A lone tryptophan sits in a loop at one edge of the binding site, beside a helical surface rich in acidic side chains. The target is a DUF3240 domain-containing protein from Betaproteobacteria, possibly just one domain of it.

Target sequence: MSDINHTQLTLILPMALEEAVLDTLLEHPEWVSGFTSMEVSGHGQSQTCDTAAEKVRGRARRVRIDTVMQHADAVQLLALLKSIWPHPEVAYWMTDVQEFGRFV

Starting design, an 84-residue minibinder: SIAEAAKDGVEAGDPKYFEQLLKLAESKKLAAAQVEYEKNGEFIYLIFRYSAVKGLYSFYLNGRRRAIFTKEEFKELVKLVKPN

Here is the predicted structure of the unmutated complex.
Amino acid sequence: MSDINHTQLTLILPMALEEAVLDTLLEHPEWVSGFTSMEVSGHGQSQTCDTAAEKVRGRARRVRIDTVMQHADAVQLLALLKSIWPHPEVAYWMTDVQEFGRFV
Amino acid sequence: SIAEAAKDGVEAGDPKYFEQLLKLAESKKLAAAQVEYEKNGEFIYLIFRYSAVKGLYSFYLNGRRRAIFTKEEFKELVKLVKPN
């Protein structure tokens, strides 16, 4: 039985980690065949009565990285990334992918 | 050169925080170490990462790779920043 289950791993990380994380992904072609990245605005649920200074931290700029791979590989990649950057401001999720491929 | 890499490392951040970063990277034997501090109203983020795949250290400032070092160059950089 085929166990090829593709998943999209999405990472949201601070700009400070951008190239370090990208370099790590590029060092694992056995898991990562490619990825896309974009700068995004991130917003956290943190303000009840916070000052403006507290609301500014972490809200403006983040990097979103999307990469598609076999689910088992994504689990291994996540374990590696968490071990290198146990950073509370890095968020991730996985989405099922029905089909992934290249036109040629 | 090692001198150019040390200059880049010092110019990239406050010397005490760069020294703190190097000590953390060396003593914890982690694949990556980072330090965050504020200077002139801006947050500064320093990262050293060791790649076992490439056998190299990389230094990042505010999300951008600024320098790459061999293990030998990293050891020399540590010597240049530490008062011995």

The binder meets the site mainly with its strands and their connecting loops. All structures and binding outcomes here are computed predictions, not measurements. Each round makes substitutions in the parent, the best binder so far.

Q: Do serine 1 to proline and arginine 65 to lysine make the binder stick better?

A: Yes, predicted binding improves, and both carry forward. Lys65, on the fourth strand, keeps arginine's backbone hydrogen bond to target Glu19 and salt bridge to target Asp23, and also rests against Asp23. That closer fit may help, but the contribution of Pro1, away from the interface, is not separated.

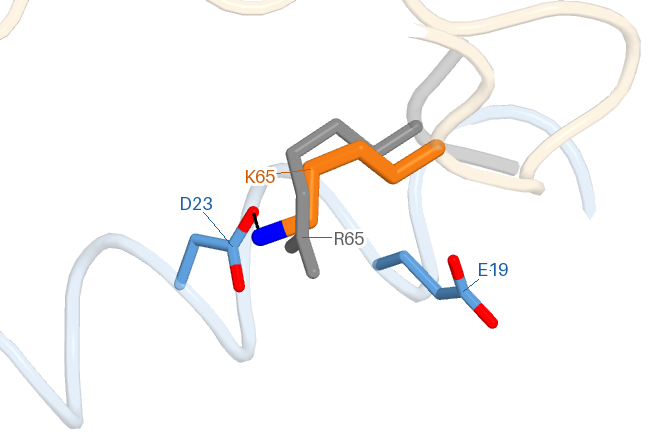
Arginine 65 to lysine near target Glu19 and Asp23, with the old side chain gray, the new one orange and target residues blue. The close-ups each come from a single predicted structure, whose polar contacts are dashed; some don't hold up in repeat predictions, and the text doesn't count them.

Q: Do phenylalanine 43 to valine, tyrosine 45 to glutamate and lysine 54 to methionine disrupt association?

A: Yes, severely, in the prediction. On the second strand, Val43 loses the ring's contact with target Lys55. Glu45 still touches target Ala16 and loop residue Met54 still touches target Glu27, but adding an acid and removing a base plausibly suits this acidic surface poorly.

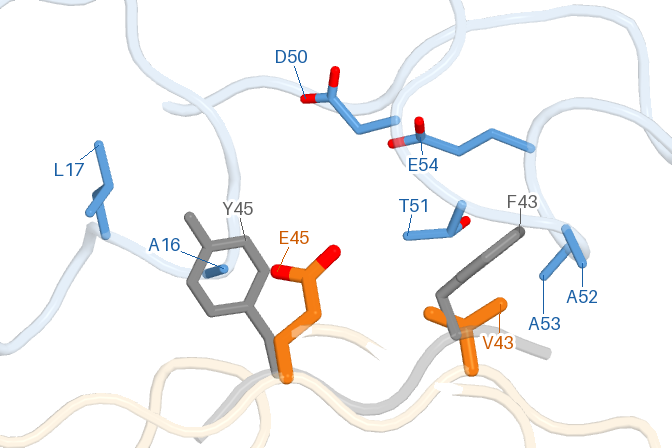
Phenylalanine 43 to valine and tyrosine 45 to glutamate, with target Ala16, Leu17 and Asp50 through Glu54.

Q: Up, down or flat: how do glycine 63 to arginine and lysine 65 to arginine affect binding?

A: Sharply down, as modelled. Loop residue Gly63 makes backbone hydrogen bonds with target Ala16 and Glu19. Arg63 trades these for contact with target Met15 and a salt bridge to Glu18, while approaching the target's like-charged Arg61. Arg65 gives up lysine's extra contact. A new salt bridge apparently cannot cover these costs.

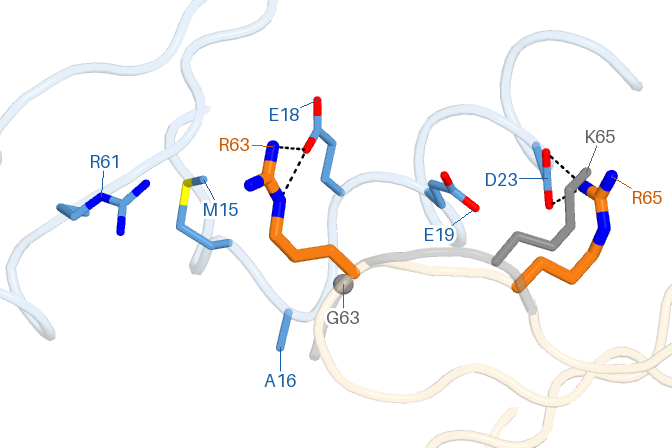
Glycine 63 to arginine and lysine 65 to arginine, with target Met15, Ala16, Glu18, Glu19, Asp23 and Arg61.

Q: Is the variant with asparagine 62 to glutamine and arginine 64 to glutamine an improvement on the parent?

A: No, a predicted step backward. Neutral Gln64, on the fourth strand, still touches target Glu19 but loses arginine's salt bridges to it and Glu18. Gln62 no longer grazes target Met15 and Ala16, and binder Gly63 loses its bond to Ala16.

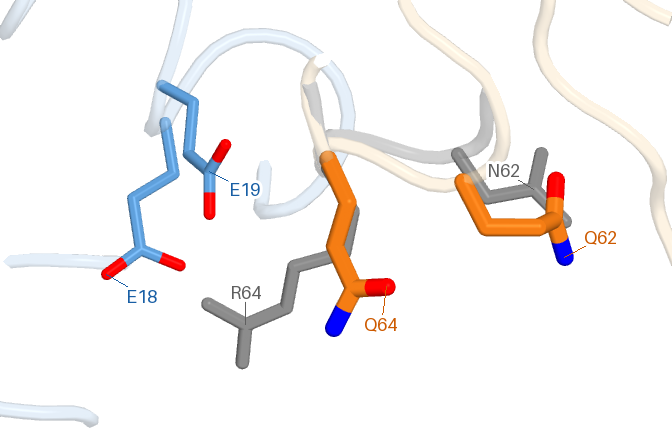
Arginine 64 to glutamine and asparagine 62 to glutamine, with target Glu18 and Glu19.

Q: Do tyrosine 45 to asparagine and tyrosine 60 to histidine make the binder stick better?

A: No, predicted binding worsens. On the third strand, Tyr60 lies across target Glu19, Ala20 and Asp23, hydrogen bonding to Asp23. The shorter histidine loses Asp23 entirely, while Asn45 still touches target Ala16. Binder Arg49 gains contacts with target Ala20 and Thr24, apparently too little to compensate.

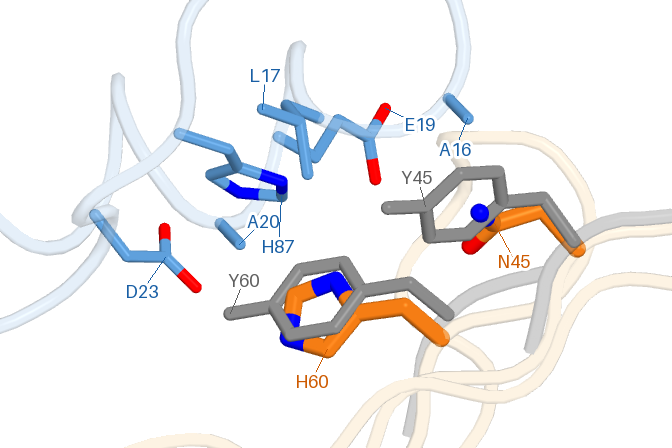
Tyrosine 60 to histidine and tyrosine 45 to asparagine, with target Ala16, Leu17, Glu19, Ala20, Asp23 and His87.

Q: Do glycine 13 to lysine, glutamine 34 to serine and arginine 64 to lysine disrupt association?

A: No, predicted association is about the same, and the parent stays. Lys64 preserves both salt bridges, and Lys13 is off the interface. Ser34, on the first strand, drops the hydrogen bond to target His87, but binder Tyr45 picks one up and also reaches target Leu17, perhaps offsetting the loss.

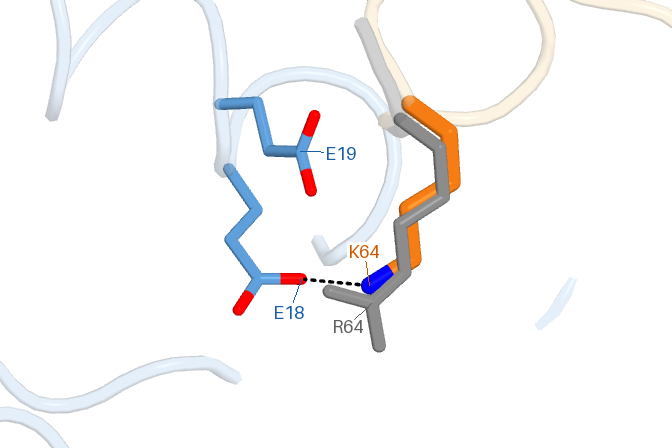
Arginine 64 to lysine, with target Glu18 and Glu19.

Q: Up, down or flat for serine 51 to glutamate, tyrosine 60 to alanine and glycine 63 to alanine?

A: Far down in the prediction, with no reliable bound arrangement. Possible causes include an acid replacing Ser51's hydrogen bond to target Glu27, the missing tyrosine ring, and a methyl group where glycine approaches the target's backbone.

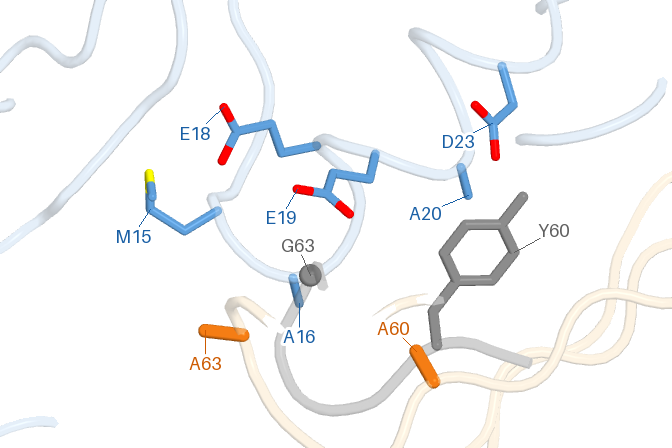
Glycine 63 to alanine and tyrosine 60 to alanine, laid onto the earlier pose, with target Met15, Ala16, Glu18, Glu19, Ala20 and Asp23.

Q: Do glutamate 36 to threonine, phenylalanine 43 to alanine and arginine 64 to isoleucine improve on the parent?

A: No, they are a large predicted step backward. Ile64 forms no salt bridges and only brushes target Glu19. Ala43 leaves target Lys55 for contact and a backbone hydrogen bond with Asp50. Position 36, on the first strand, has no lasting contact before or after.

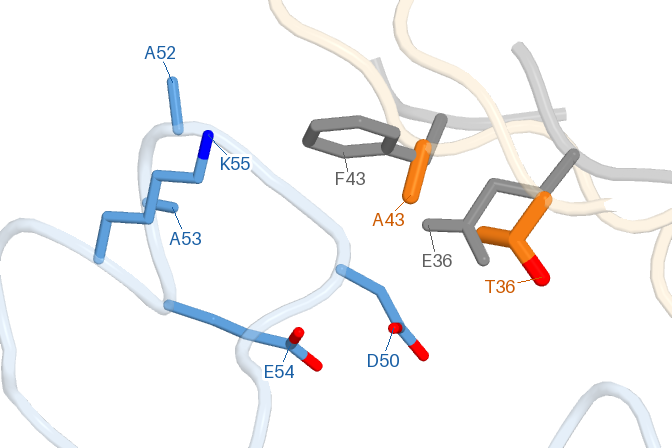
Phenylalanine 43 to alanine and glutamate 36 to threonine, with target Asp50 and Ala52 through Lys55.

Q: Do arginine 49 to tryptophan, glycine 63 to histidine and arginine 64 to asparagine make the binder stick better?

A: No, predicted binding is far worse, and the binder cannot be placed with confidence. In the parent, second-strand Arg49 pairs with target Glu27 and leans on Trp85. The variant removes two positive charges and may also crowd the glycine loop.

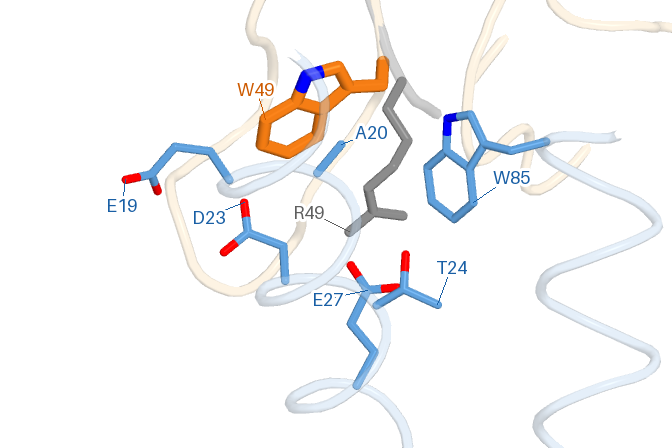
Arginine 49 to tryptophan, with target Glu19, Ala20, Asp23, Thr24, Glu27 and Trp85.

Q: Do glutamate 36 to aspartate and arginine 49 to leucine disrupt association?

A: Yes, the model shows severe disruption and no dependable pose. Leucine cannot replace the salt bridge to target Glu27. That is a plausible cause, since Glu36 has no steady partner in the parent, though neither substitution is tested alone.

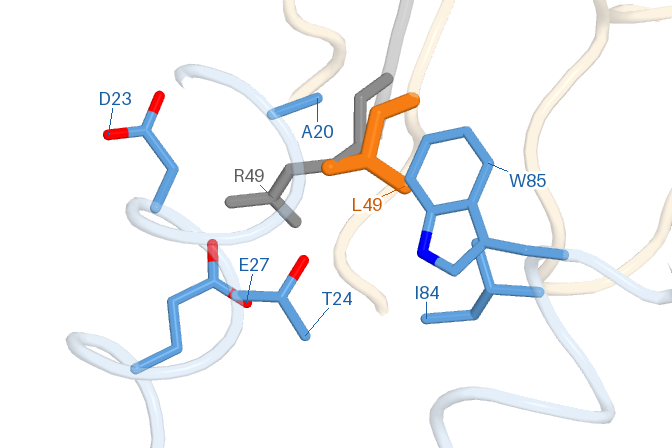
Arginine 49 to leucine, with target Ala20, Asp23, Thr24, Glu27, Ile84 and Trp85.

Q: Up, down or flat for tyrosine 60 to glycine and lysine 65 to leucine?

A: Steeply down, as computed, with the placement uncertain. Both original side chains engage target Asp23, and neither replacement offers it a side-chain hydrogen bond or charge. Glycine may also destabilize the strand.

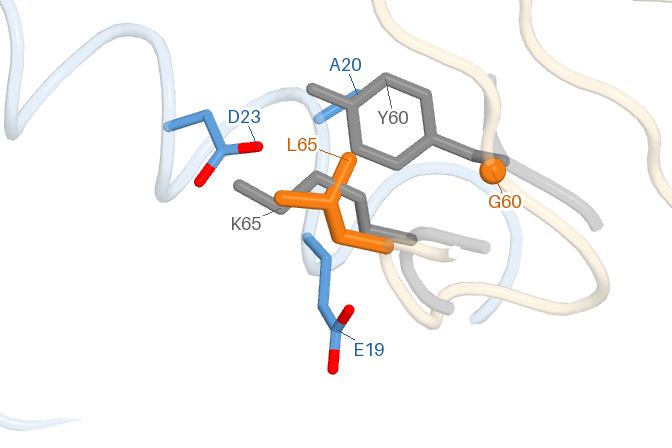
Lysine 65 to leucine and tyrosine 60 to glycine, laid onto the earlier pose, with target Glu19, Ala20 and Asp23.

Q: Do glutamine 34 to lysine and tyrosine 60 to methionine improve on the parent?

A: No, predicted binding falls far back, and no trustworthy complex emerges. Methionine is hydrophobic but lacks the flat ring and the hydroxyl that bonds to target Asp23. Lys34 also puts a charge where glutamine bonds to target His87.

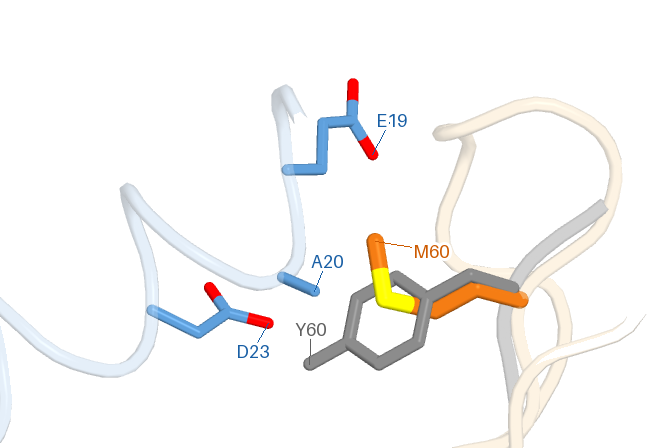
Tyrosine 60 to methionine, laid onto the earlier pose, with target Glu19, Ala20 and Asp23.

Q: Do glutamate 36 to proline, phenylalanine 43 to glutamate and arginine 64 to lysine make the binder stick better?

A: No, modelled binding worsens. Glu43 leaves target Lys55 and merely skims Thr51, while Lys64 bridges only to target Glu18. Pro36 makes no contact but may distort its strand. Binder Arg49 loses target Trp85 and bonds to Thr24, and binder Ile47 gains target Ala20.

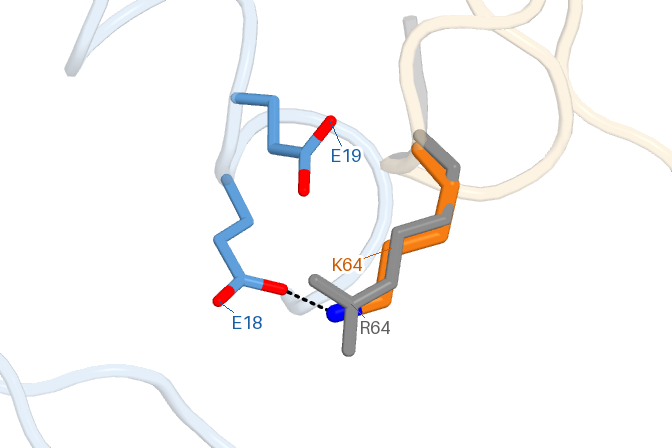
Arginine 64 to lysine, with target Glu18 and Glu19.

Q: Do glutamine 34 to serine and phenylalanine 43 to tyrosine disrupt association?

A: Yes, predicted association weakens. Tyr43 moves from target Lys55 to Ala53, and Ser34 loses target His87. Binder Tyr45 again reaches target Leu17, but without the possibly compensating bond to His87 seen earlier.

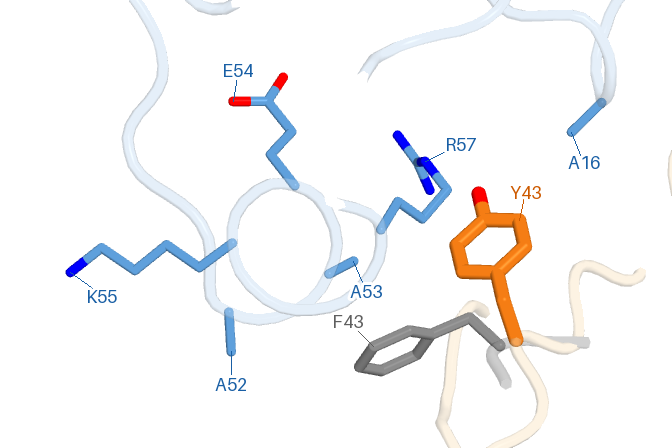
Phenylalanine 43 to tyrosine, with target Ala16, Ala52 through Lys55 and Arg57.

Q: Up, down or flat for phenylalanine 43 to lysine, tyrosine 45 to phenylalanine and asparagine 62 to tyrosine?

A: Down, by prediction. Lys43 swaps target Lys55 for a salt bridge with Glu89, and Phe45 touches target His87 as well as Ala16. However, Tyr62 makes no contact, binder Gly63 loses its bond to target Ala16, and binder Arg49 leaves target Trp85. These losses seem to outweigh the gains.

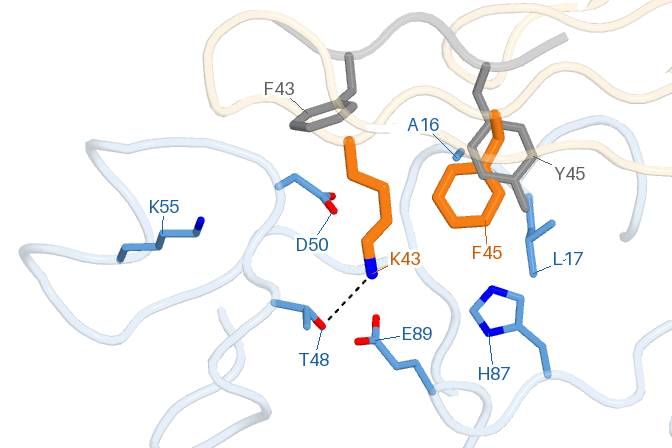
Phenylalanine 43 to lysine and tyrosine 45 to phenylalanine, with target Ala16, Leu17, Thr48, Asp50, Lys55, His87 and Glu89.

Q: Do valine 10 to leucine, leucine 22 to lysine and leucine 30 to aspartate improve on the parent?

A: Yes, a predicted improvement, and all three carry forward. Loop residue Leu30 scarcely reaches target Ser83, whereas Asp30 settles against target Leu80 and Ile84, and binder Gln34 adds a hydrogen bond to target Trp85. Asp30 also nears the like-charged target Glu27, so chemistry does not readily explain the gain. The two helix substitutions make no contact but could act indirectly.

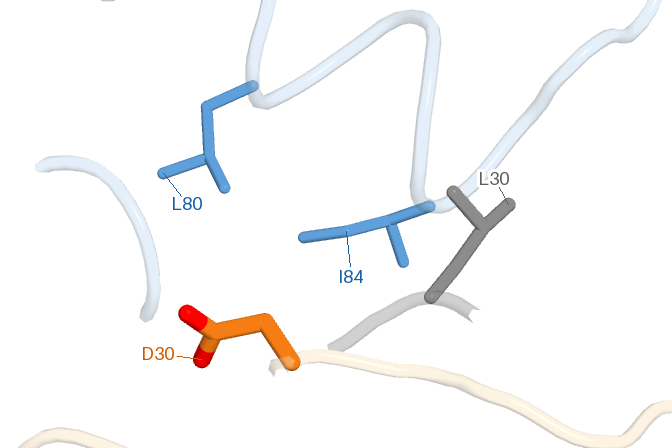
Leucine 30 to aspartate, with the old binder laid onto the new pose, beside target Leu80 and Ile84.

Q: Do alanine 6 to leucine, arginine 66 to leucine and lysine 82 to glutamate make the binder stick better?

A: No, predicted binding stays roughly level, and the parent is kept. None of these positions steadily touches the target. Binder Gln34 loses its bonds to target Trp85 and His87, suggesting they are dispensable here.

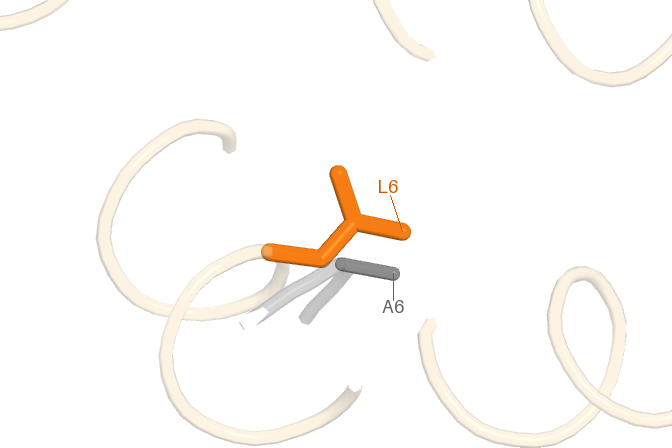
Alanine 6 to leucine, with no target residue close enough to draw.

The best design carries Pro1, Leu10, Lys22, Asp30 and Lys65. It has a confidently modelled interface and is predicted to bind far better than the start.

Final sequence: PIAEAAKDGLEAGDPKYFEQLKKLAESKKDAAAQVEYEKNGEFIYLIFRYSAVKGLYSFYLNGRKRAIFTKEEFKELVKLVKPN

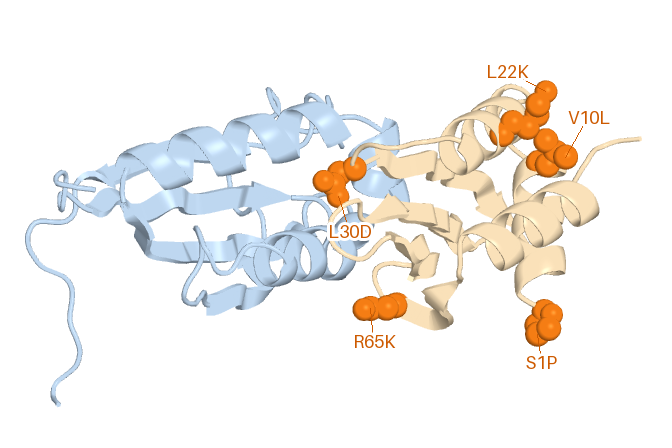
The final complex, with the target pale blue, the binder pale orange and side chains that differ from the start as orange spheres.

The predictions favor a binder that meets the target's acidic helix with positive charges and hydrogen bond donors. That means arginine at binder position 49 for target Glu27 and Trp85, lysine at 65 and tyrosine at 60 for target Asp23, and arginine, or perhaps lysine, at 64 beside target Glu19. Glycine at 63 appears to allow backbone pairing with that same glutamate, and Ser51 bonds to target Glu27.

Around this core, binder Tyr45, Ile47 and Ala32 cover target Ala16, Leu17 and Trp85, respectively. In the final model, binder Phe43 rests on target Val56, Asp30 lies against target Leu80 and Ile84, and Glu36 forms salt bridges with target Arg57 and Arg59.

The predictions disfavor neutralizing binder positions 49, 64 or 65, adding a side chain at 63, or replacing Tyr60 or Phe43. Because substitutions always come in groups, these preferences are inferences from recurring patterns.